Interviewer: A phenylalanine near the end of the target chain lies against both helices of this 69-residue minibinder. The target is the molybdopterin synthase sulfur carrier subunit from Desulfobacterales.

Its sequence is: MAIVLFAGELRKLVNGRDEVRISAGDIQACINILAKTYPRVKKTVYDKNGELSDSINIYINGDNIRGLNGISSTLRETDEVNIMSGFAAG

The binder starts as: MPLSPEERRRLRREIERTERENEAQYRENLAHFRDIAERTGRHEAARRAIEQNRREYLEALAALRARLD

A model of the two together, with the target as the first chain:
């Protein structure tokens, strides 16, 4: 299973758990599975259009998915996913 | 297309606030990274993510500062 860690204030989305183990083929599937147990995950990670929120960055093994295939980025069983607040300039 | 004095003051305050918030966030993330590494043995990917997130923040902040020029 891939390992998912939320940083900082975002840990509240998973009730303060250090890590959550998810078996999914891509980031979108991973988020959908998480949301079954942790309903606030979708509201925080996705914007109103169902796309990755500008306020959230997701990293697969340290690589930001915005430089990969976004929420369609492939996820493997050995991967580590980090979810952090992003900088939304205004 | 220069900013008005009021717009410049507002942008300077936003930059200062954002810097403080990100520095606090970065220190917390590093402390959390150490805690994760000690408990799980997984430290390289989290460290890379924290460092990449910091670089992305600094790039965005530089873009804000450029608007003062």
């Amino acid at each position: 299973m891939a390992i998912v860690l939320f940083a900082g204030e975002l840990r509240k989305l998973v009730n303060g758990r250090d890590e959550v183990r998810i078996s999914a083929g891509d980031i979108q599937a991973c988020i959908n599975i998480l949301a079954k147990t942790y309903p606030r995950v979708k509201k925080t990670v996705y914007d109103k259009n169902g796309e990755l929120s500008d306020s959230i960055n997701i990293y697969i093994n340290g690589d930001n998915i915005r430089g990969l295939n976004g929420i369609s980025s492939t996820l493997r069983e050995t991967d580590e996913v980090n979810i952090m607040s992003g900088f939304a300039a205004g | 297309m220069p900013l008005s004095p009021e717009e410049r003051r507002r942008l300077r305050r936003e930059i200062e606030r954002t810097e403080r918030e990100n520095e606090a966030q970065y220190r917390e993330n590093l402390a959390h990274f150490r805690d994760i590494a000690e408990r799980t043995g997984r430290h390289e990917a989290a460290r890379r993510a924290i460092e990449q997130n910091r670089r992305e923040y600094l790039e965005a902040l530089a873009a804000l500062r450029a608007r003062l020029d």

What kind of evidence do we have?

Designer: All structures and effects on binding are computed, not measured. In the starting model, binder Thr18, Tyr57, Ala60 and Leu64 surround that phenylalanine, Phe87. The first helix also passes target Arg11 and Asp18, while the second crosses target Tyr59 and Met84.

Interviewer: Binder His32, in the first helix, rests against target Arg11. Changing His32 to Tyr would impair recognition. True?

Designer: Not true; predicted recognition stays steady. Tyrosine keeps that contact and reaches target Asp18, hydrogen bonding to its backbone, but to no clear benefit. The baseline stays.

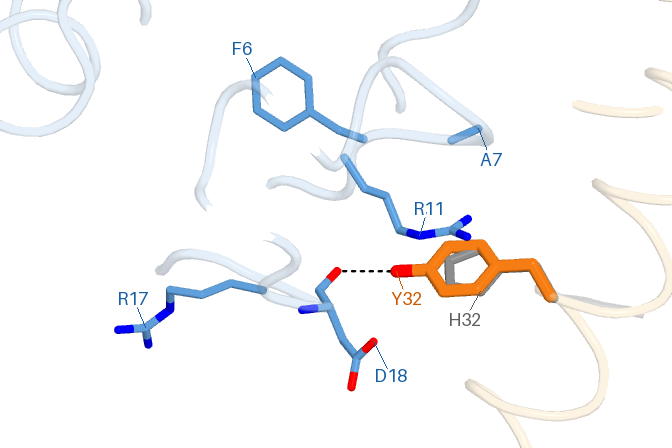
His32 to Tyr near target Arg11 and Asp18, with the old side chain gray, the new one orange and target residues blue. Only one of the repeated predictions is pictured each time, with dashes for its possible hydrogen bonds; the text goes by what most predictions agree on, which may be fewer bonds.

Interviewer: Consider Thr18 to Gly with Ile36 to Pro, at first-helix positions touching target Phe87 and Leu5 respectively. Does that raise, lower or preserve binding?

Designer: It preserves it in the model. Both contacts fade, along with the salt bridges to target Arg11 and Asp18. New contacts with target Ala7, Gly8 and Gly90 may compensate.

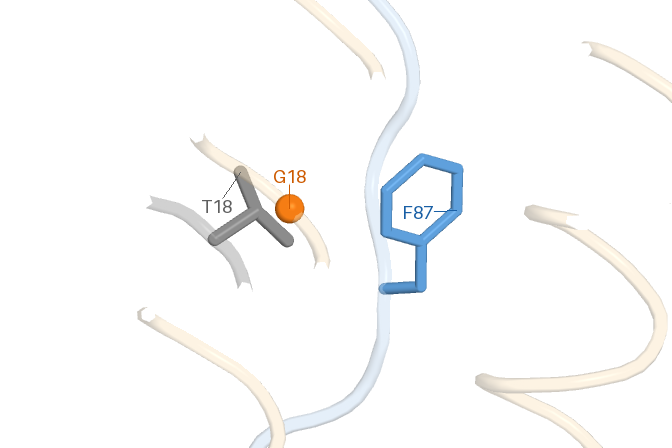
Thr18 to Gly beside target Phe87.

Interviewer: Binder Ile36 touches target Leu5, and Ala49, in the second helix, sits against target Tyr59 and Asn82. What would you anticipate from Ile36 to Thr with Ala49 to Gln?

Designer: A large predicted decline, with the binder seated differently. Thr36 still touches Leu5, while Gln49 hydrogen bonds to target Tyr59 and Asn64. Glutamine may be too big for the original fit, though neither change is isolated.

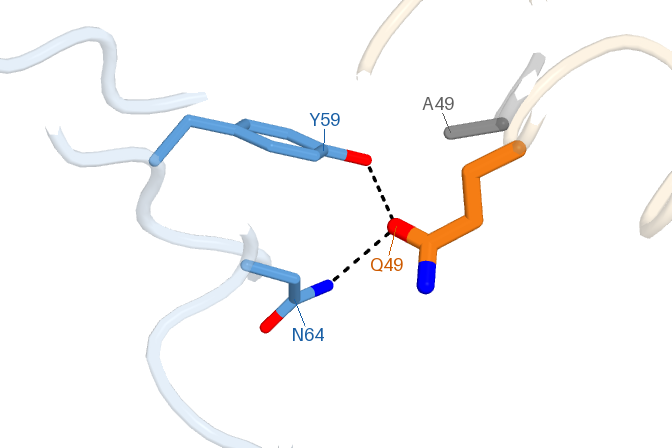
Ala49 to Gln near target Tyr59 and Asn64, with the old binder laid onto the new pose.

Interviewer: Binder Glu28, in the first helix, forms a salt bridge with target Arg11. Rate Glu28 to Asp: helps, hurts or neutral?

Designer: Neutral, by prediction. The shorter acid still makes the bridge, which probably explains the tolerance.

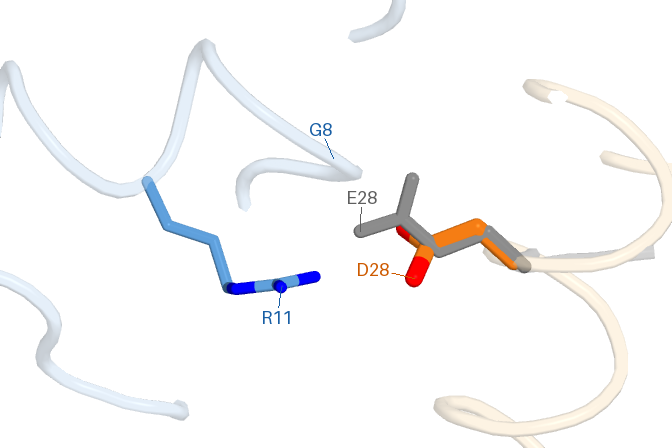
Glu28 to Asp near target Gly8 and Arg11.

Interviewer: Binder Thr18 and Leu64 meet target Phe87 from different helices. Would Thr18 to Ile with Leu64 to Lys hurt the binder's grip?

Designer: No, binding is expected to hold steady. Both replacements still touch the ring, with lysine's long hydrocarbon stem plausibly standing in for leucine.

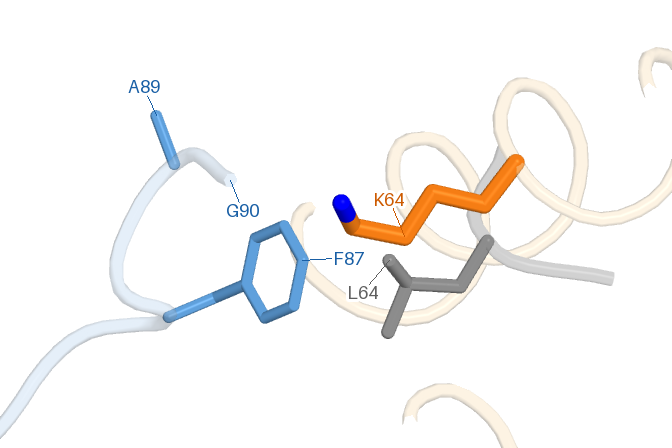
Leu64 to Lys near target Phe87, Ala89 and Gly90.

Interviewer: Binder Arg48, in the second helix, hydrogen bonds to the backbone of target Asn61. Is Arg48 to Tyr an upgrade or a downgrade?

Designer: Neither; a sideways move in the model. Tyrosine loses the bond and only grazes target Gly62, so that bond looks dispensable.

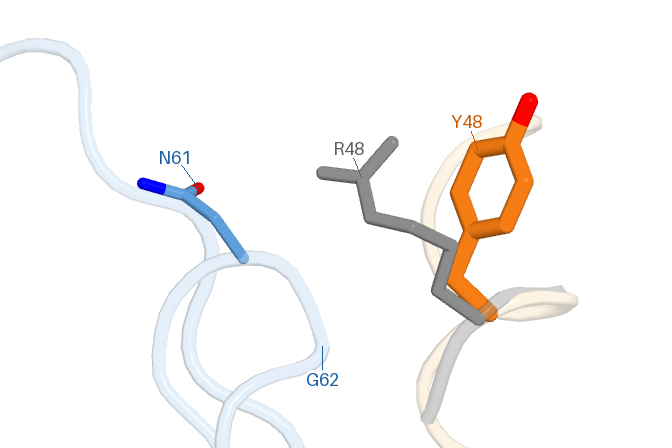
Arg48 to Tyr beside target Asn61 and Gly62.

Interviewer: In the binder's loop, Arg42 touches target Ile3, pairs with target Glu19 and lies near target Arg21. Arg42 to Lys would impair recognition. True?

Designer: Not true; computed recognition is about the same. Lysine loses the first two contacts and remains near the positive Arg21, suggesting that this position contributes little overall.

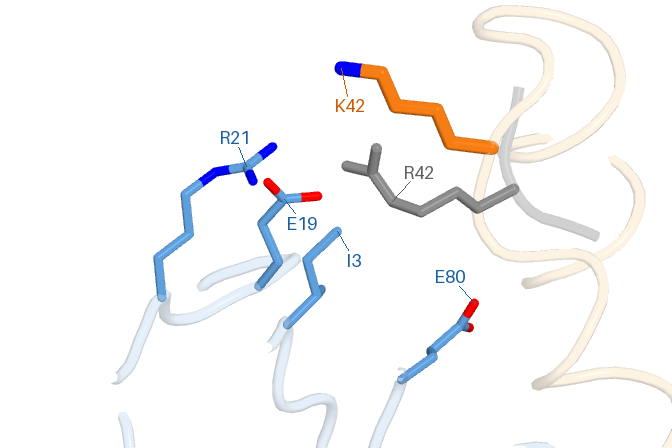
Arg42 to Lys near target Ile3, Glu19 and Arg21.

Interviewer: Consider Glu14 to Phe with Asn53 to Asp. Glu14 hardly reaches target Gly90. Asn53, in the second helix, touches target Tyr59 and Met84 and hydrogen bonds to Tyr59 and the target's Ser85 backbone. Is binding raised, lowered or preserved?

Designer: Lowered sharply in the prediction, with no reliable placement of the binder. Aspartate lacks asparagine's hydrogen bond donor and might bury a charge, but the new phenylalanine could share the blame.

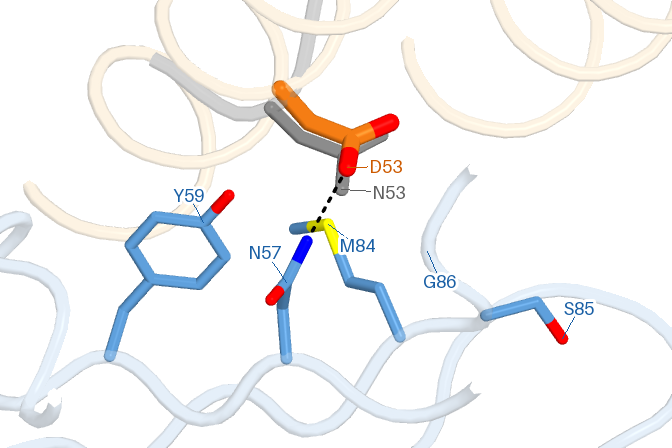
Asn53 to Asp among target Tyr59, Met84 and Ser85.

Interviewer: Back to the salt bridge with target Arg11. If you tried Glu28 to Trp, what would you anticipate?

Designer: A decline in predicted binding. Tryptophan lies against the arginine without pairing with its charge. An earlier mutant loses that bridge harmlessly, so the ring's bulk may also matter.

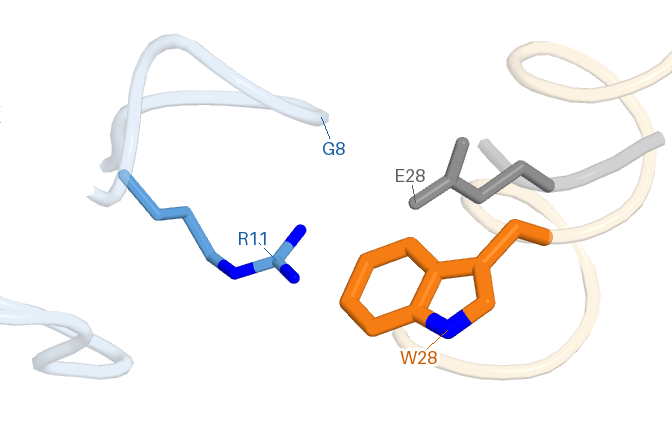
Glu28 to Trp near target Gly8 and Arg11.

Interviewer: Binder Arg39, late in the first helix, leans on target Asp18 and forms a salt bridge with it. How do you rate Arg39 to Ala?

Designer: Neutral, as modelled. Alanine makes no lasting contact, but binder Ile36 now meets Asp18, perhaps offsetting the loss.

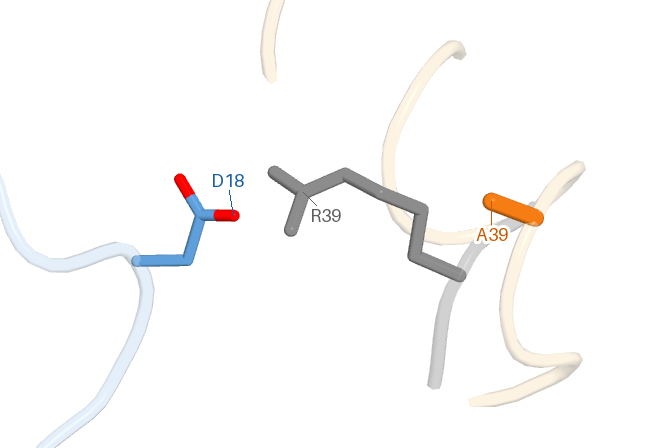
Arg39 to Ala beside target Asp18.

Interviewer: Binder Ala49 and Asn53 both touch target Tyr59, and reach target Asn82 and Met84 respectively. Would Ala49 to Ser with Asn53 to Pro hurt the grip?

Designer: Yes, predicted binding weakens greatly, and no dependable arrangement emerges. Proline removes asparagine's hydrogen bonding group and may distort the helix, though its effect cannot be separated from serine's.

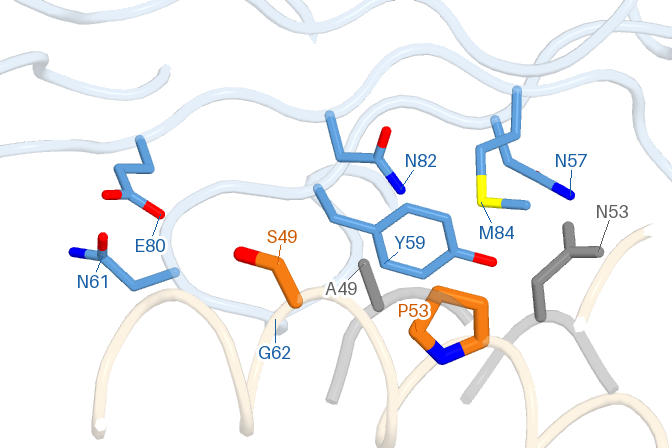
Asn53 to Pro and Ala49 to Ser near target Tyr59, Asn82 and Met84.

Interviewer: The baseline is still the starting design, with Ile36 against target Leu5. Is Ile36 to Leu an upgrade or a downgrade?

Designer: A predicted upgrade, and it becomes the baseline. Leucine settles against target Asp18, while His43 in the binder's loop takes over Leu5 and hydrogen bonds to target Glu19. Leucine generally suits helices better than isoleucine, and its shape may let the loop fit more closely.

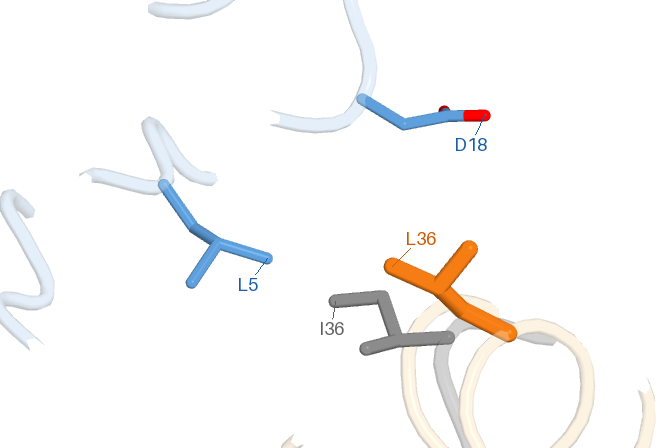
Ile36 to Leu near target Leu5 and Asp18.

Interviewer: In this baseline, second-helix Leu61 touches target Phe87. Leu61 to Ile would impair recognition. True?

Designer: Not true; recognition is expected to stay level. Isoleucine has no consistent target contact, but its neighbours probably cover the ring well enough.

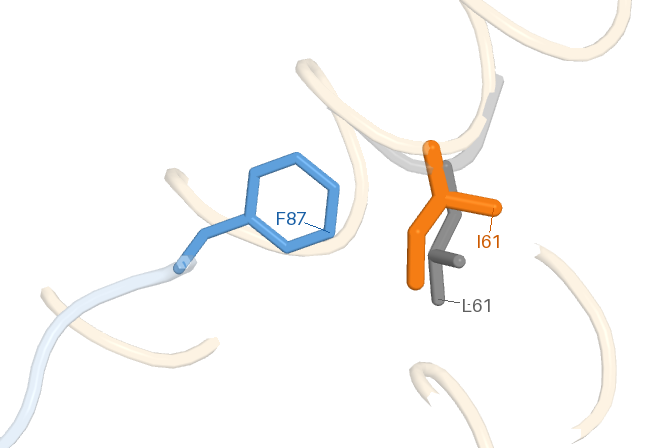
Leu61 to Ile beside target Phe87.

Interviewer: Consider Glu14 to His with Tyr57 to Trp. The glutamate makes no stable contact, and the tyrosine lies against target Phe87. Does binding rise, fall or hold?

Designer: It holds in the model. His14 stays uninvolved, and Trp57 keeps the Phe87 contact, apparently one aromatic serving for another.

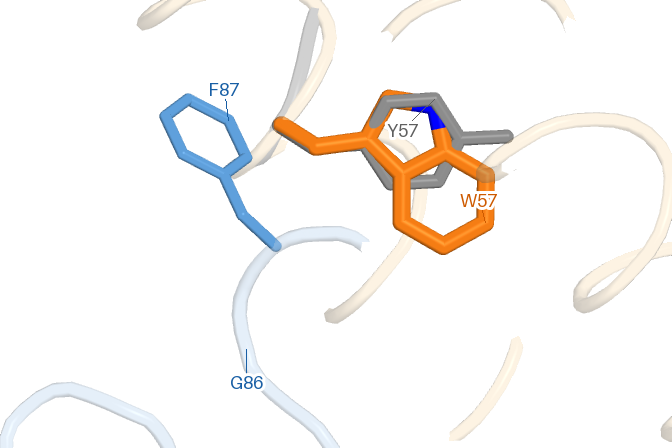
Tyr57 to Trp near target Gly86 and Phe87.

Interviewer: In the first helix, Gln25 just brushes target Ser85, and His32 touches target Arg11. What would you anticipate from Gln25 to Arg with His32 to Tyr?

Designer: A predicted improvement, and both join Leu36 in the baseline. Arg25 rests on Ser85, while Tyr32 keeps Arg11 and hydrogen bonds to target Asp18. Longer side chains may close gaps here. Tyrosine alone is neutral in the starting design, so the gain could come from arginine or from the combination.

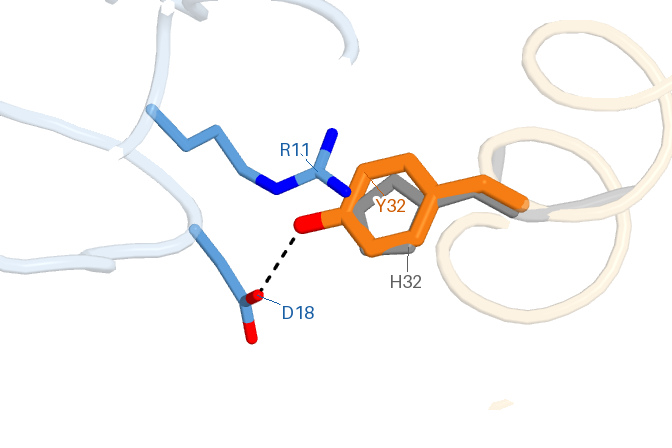
His32 to Tyr near target Arg11 and Asp18.

Interviewer: Binder Tyr57 still lies against target Phe87. Rate Tyr57 to Asn: helps, hurts or neutral?

Designer: It hurts predicted binding, although asparagine touches Phe87 and hydrogen bonds to its backbone. Since tryptophan is tolerated, a broad ring seems more valuable here than an extra polar bond.

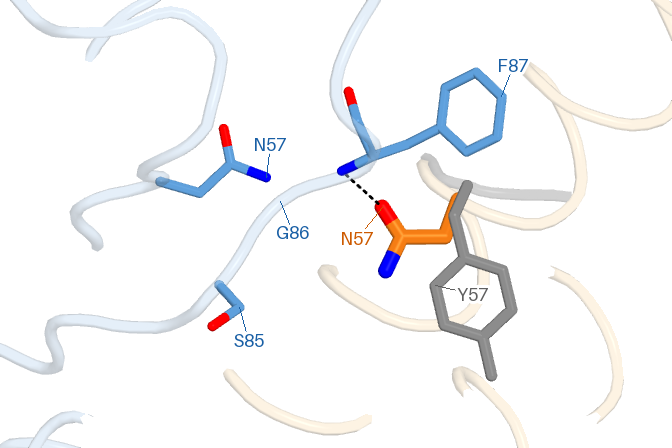
Binder Tyr57 to Asn near target Ser85, Gly86 and Phe87.

Interviewer: Binder Glu14 has no regular partner, and Leu61 touches target Phe87. Would Glu14 to His with Leu61 to Ile hurt the grip?

Designer: No, modelled binding holds steady. His14 again finds no partner, while Ile61 this time reaches Phe87. Either hydrophobic side chain appears adequate.

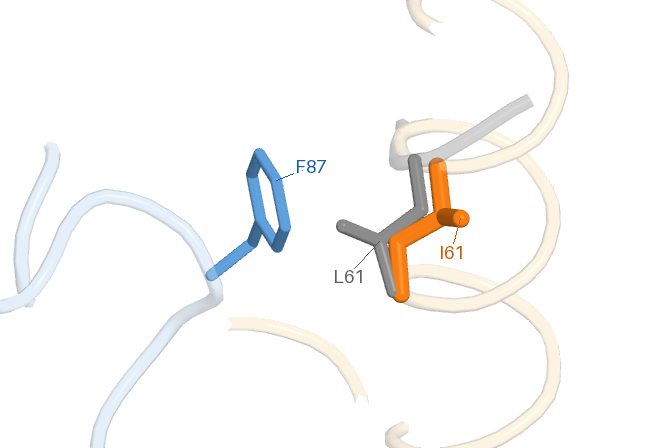
Leu61 to Ile next to target Phe87.

Interviewer: Second-helix Glu56 touches and hydrogen bonds to target Tyr59 and Asn64, while Leu61 meets target Phe87. Is Glu56 to Tyr with Leu61 to Ile an upgrade or a downgrade?

Designer: A predicted downgrade. Tyr56 gives up both bonds and lies against target Asn57, Gly86 and Phe87, while Ile61 keeps its contact. Because Leu61 to Ile is harmless in other mutants, replacing the glutamate is the likely cause.

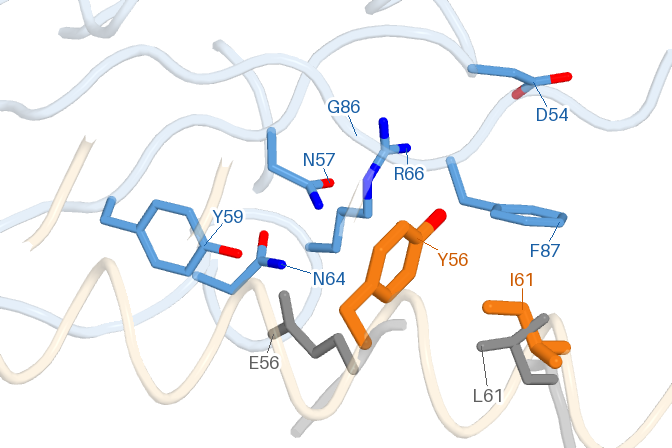
Glu56 to Tyr and Leu61 to Ile near target Asn57, Tyr59, Asn64 and Phe87.

Interviewer: Binder Ala60, in the second helix, also touches target Phe87. Ala60 to Lys would impair recognition. True?

Designer: Not true; predicted recognition stays steady. Lysine keeps the contact, presumably through its stem, with its charge left in solvent.

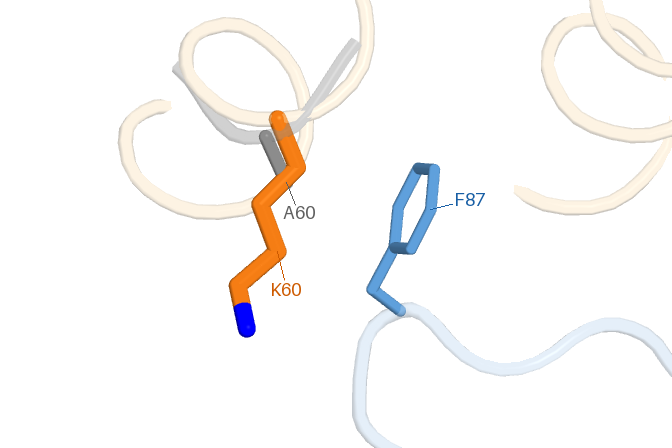
Ala60 to Lys beside target Phe87.

Interviewer: Which design comes out best overall?

Designer: The baseline carrying Ile36 to Leu, Gln25 to Arg and His32 to Tyr. Its predicted binding is far better than the starting design's, and its interface is modelled with confidence.

Its sequence is: MPLSPEERRRLRREIERTERENEARYRENLAYFRDLAERTGRHEAARRAIEQNRREYLEALAALRARLD

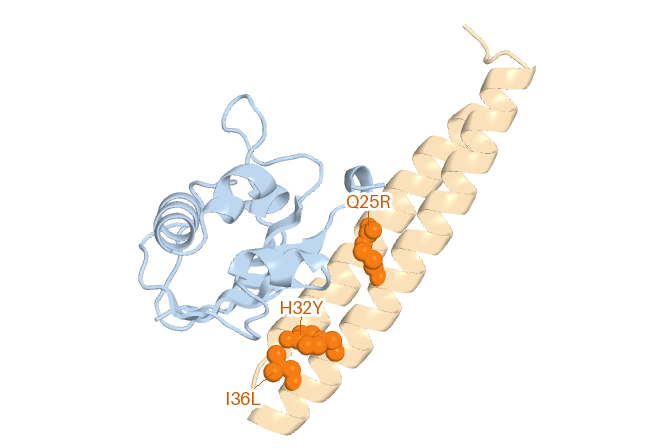
The final complex, with the target pale blue, the binder pale orange and the side chains that differ from the start as orange spheres.

Interviewer: So what does this target want from a binder?

Designer: The predictions favor a second helix with small Ala49 and hydrogen bonding Asn53 and Glu56 around target Tyr59, though that evidence comes from paired changes. Against target Phe87 they favor an aromatic at binder position 57, with more freedom at 18, 60, 61 and 64.

On the first helix, they favor Leu36 against target Asp18, together with Arg25 reaching target Ser85 and Tyr32 spanning target Arg11 and Asp18. Either acid serves at binder position 28, and the arginines at 39, 42 and 48 each look replaceable.

They argue against tryptophan at binder position 28, a small polar residue at 57 and probably tyrosine at 56. More tentatively, they disfavor bulk at 49 and aspartate or proline at 53.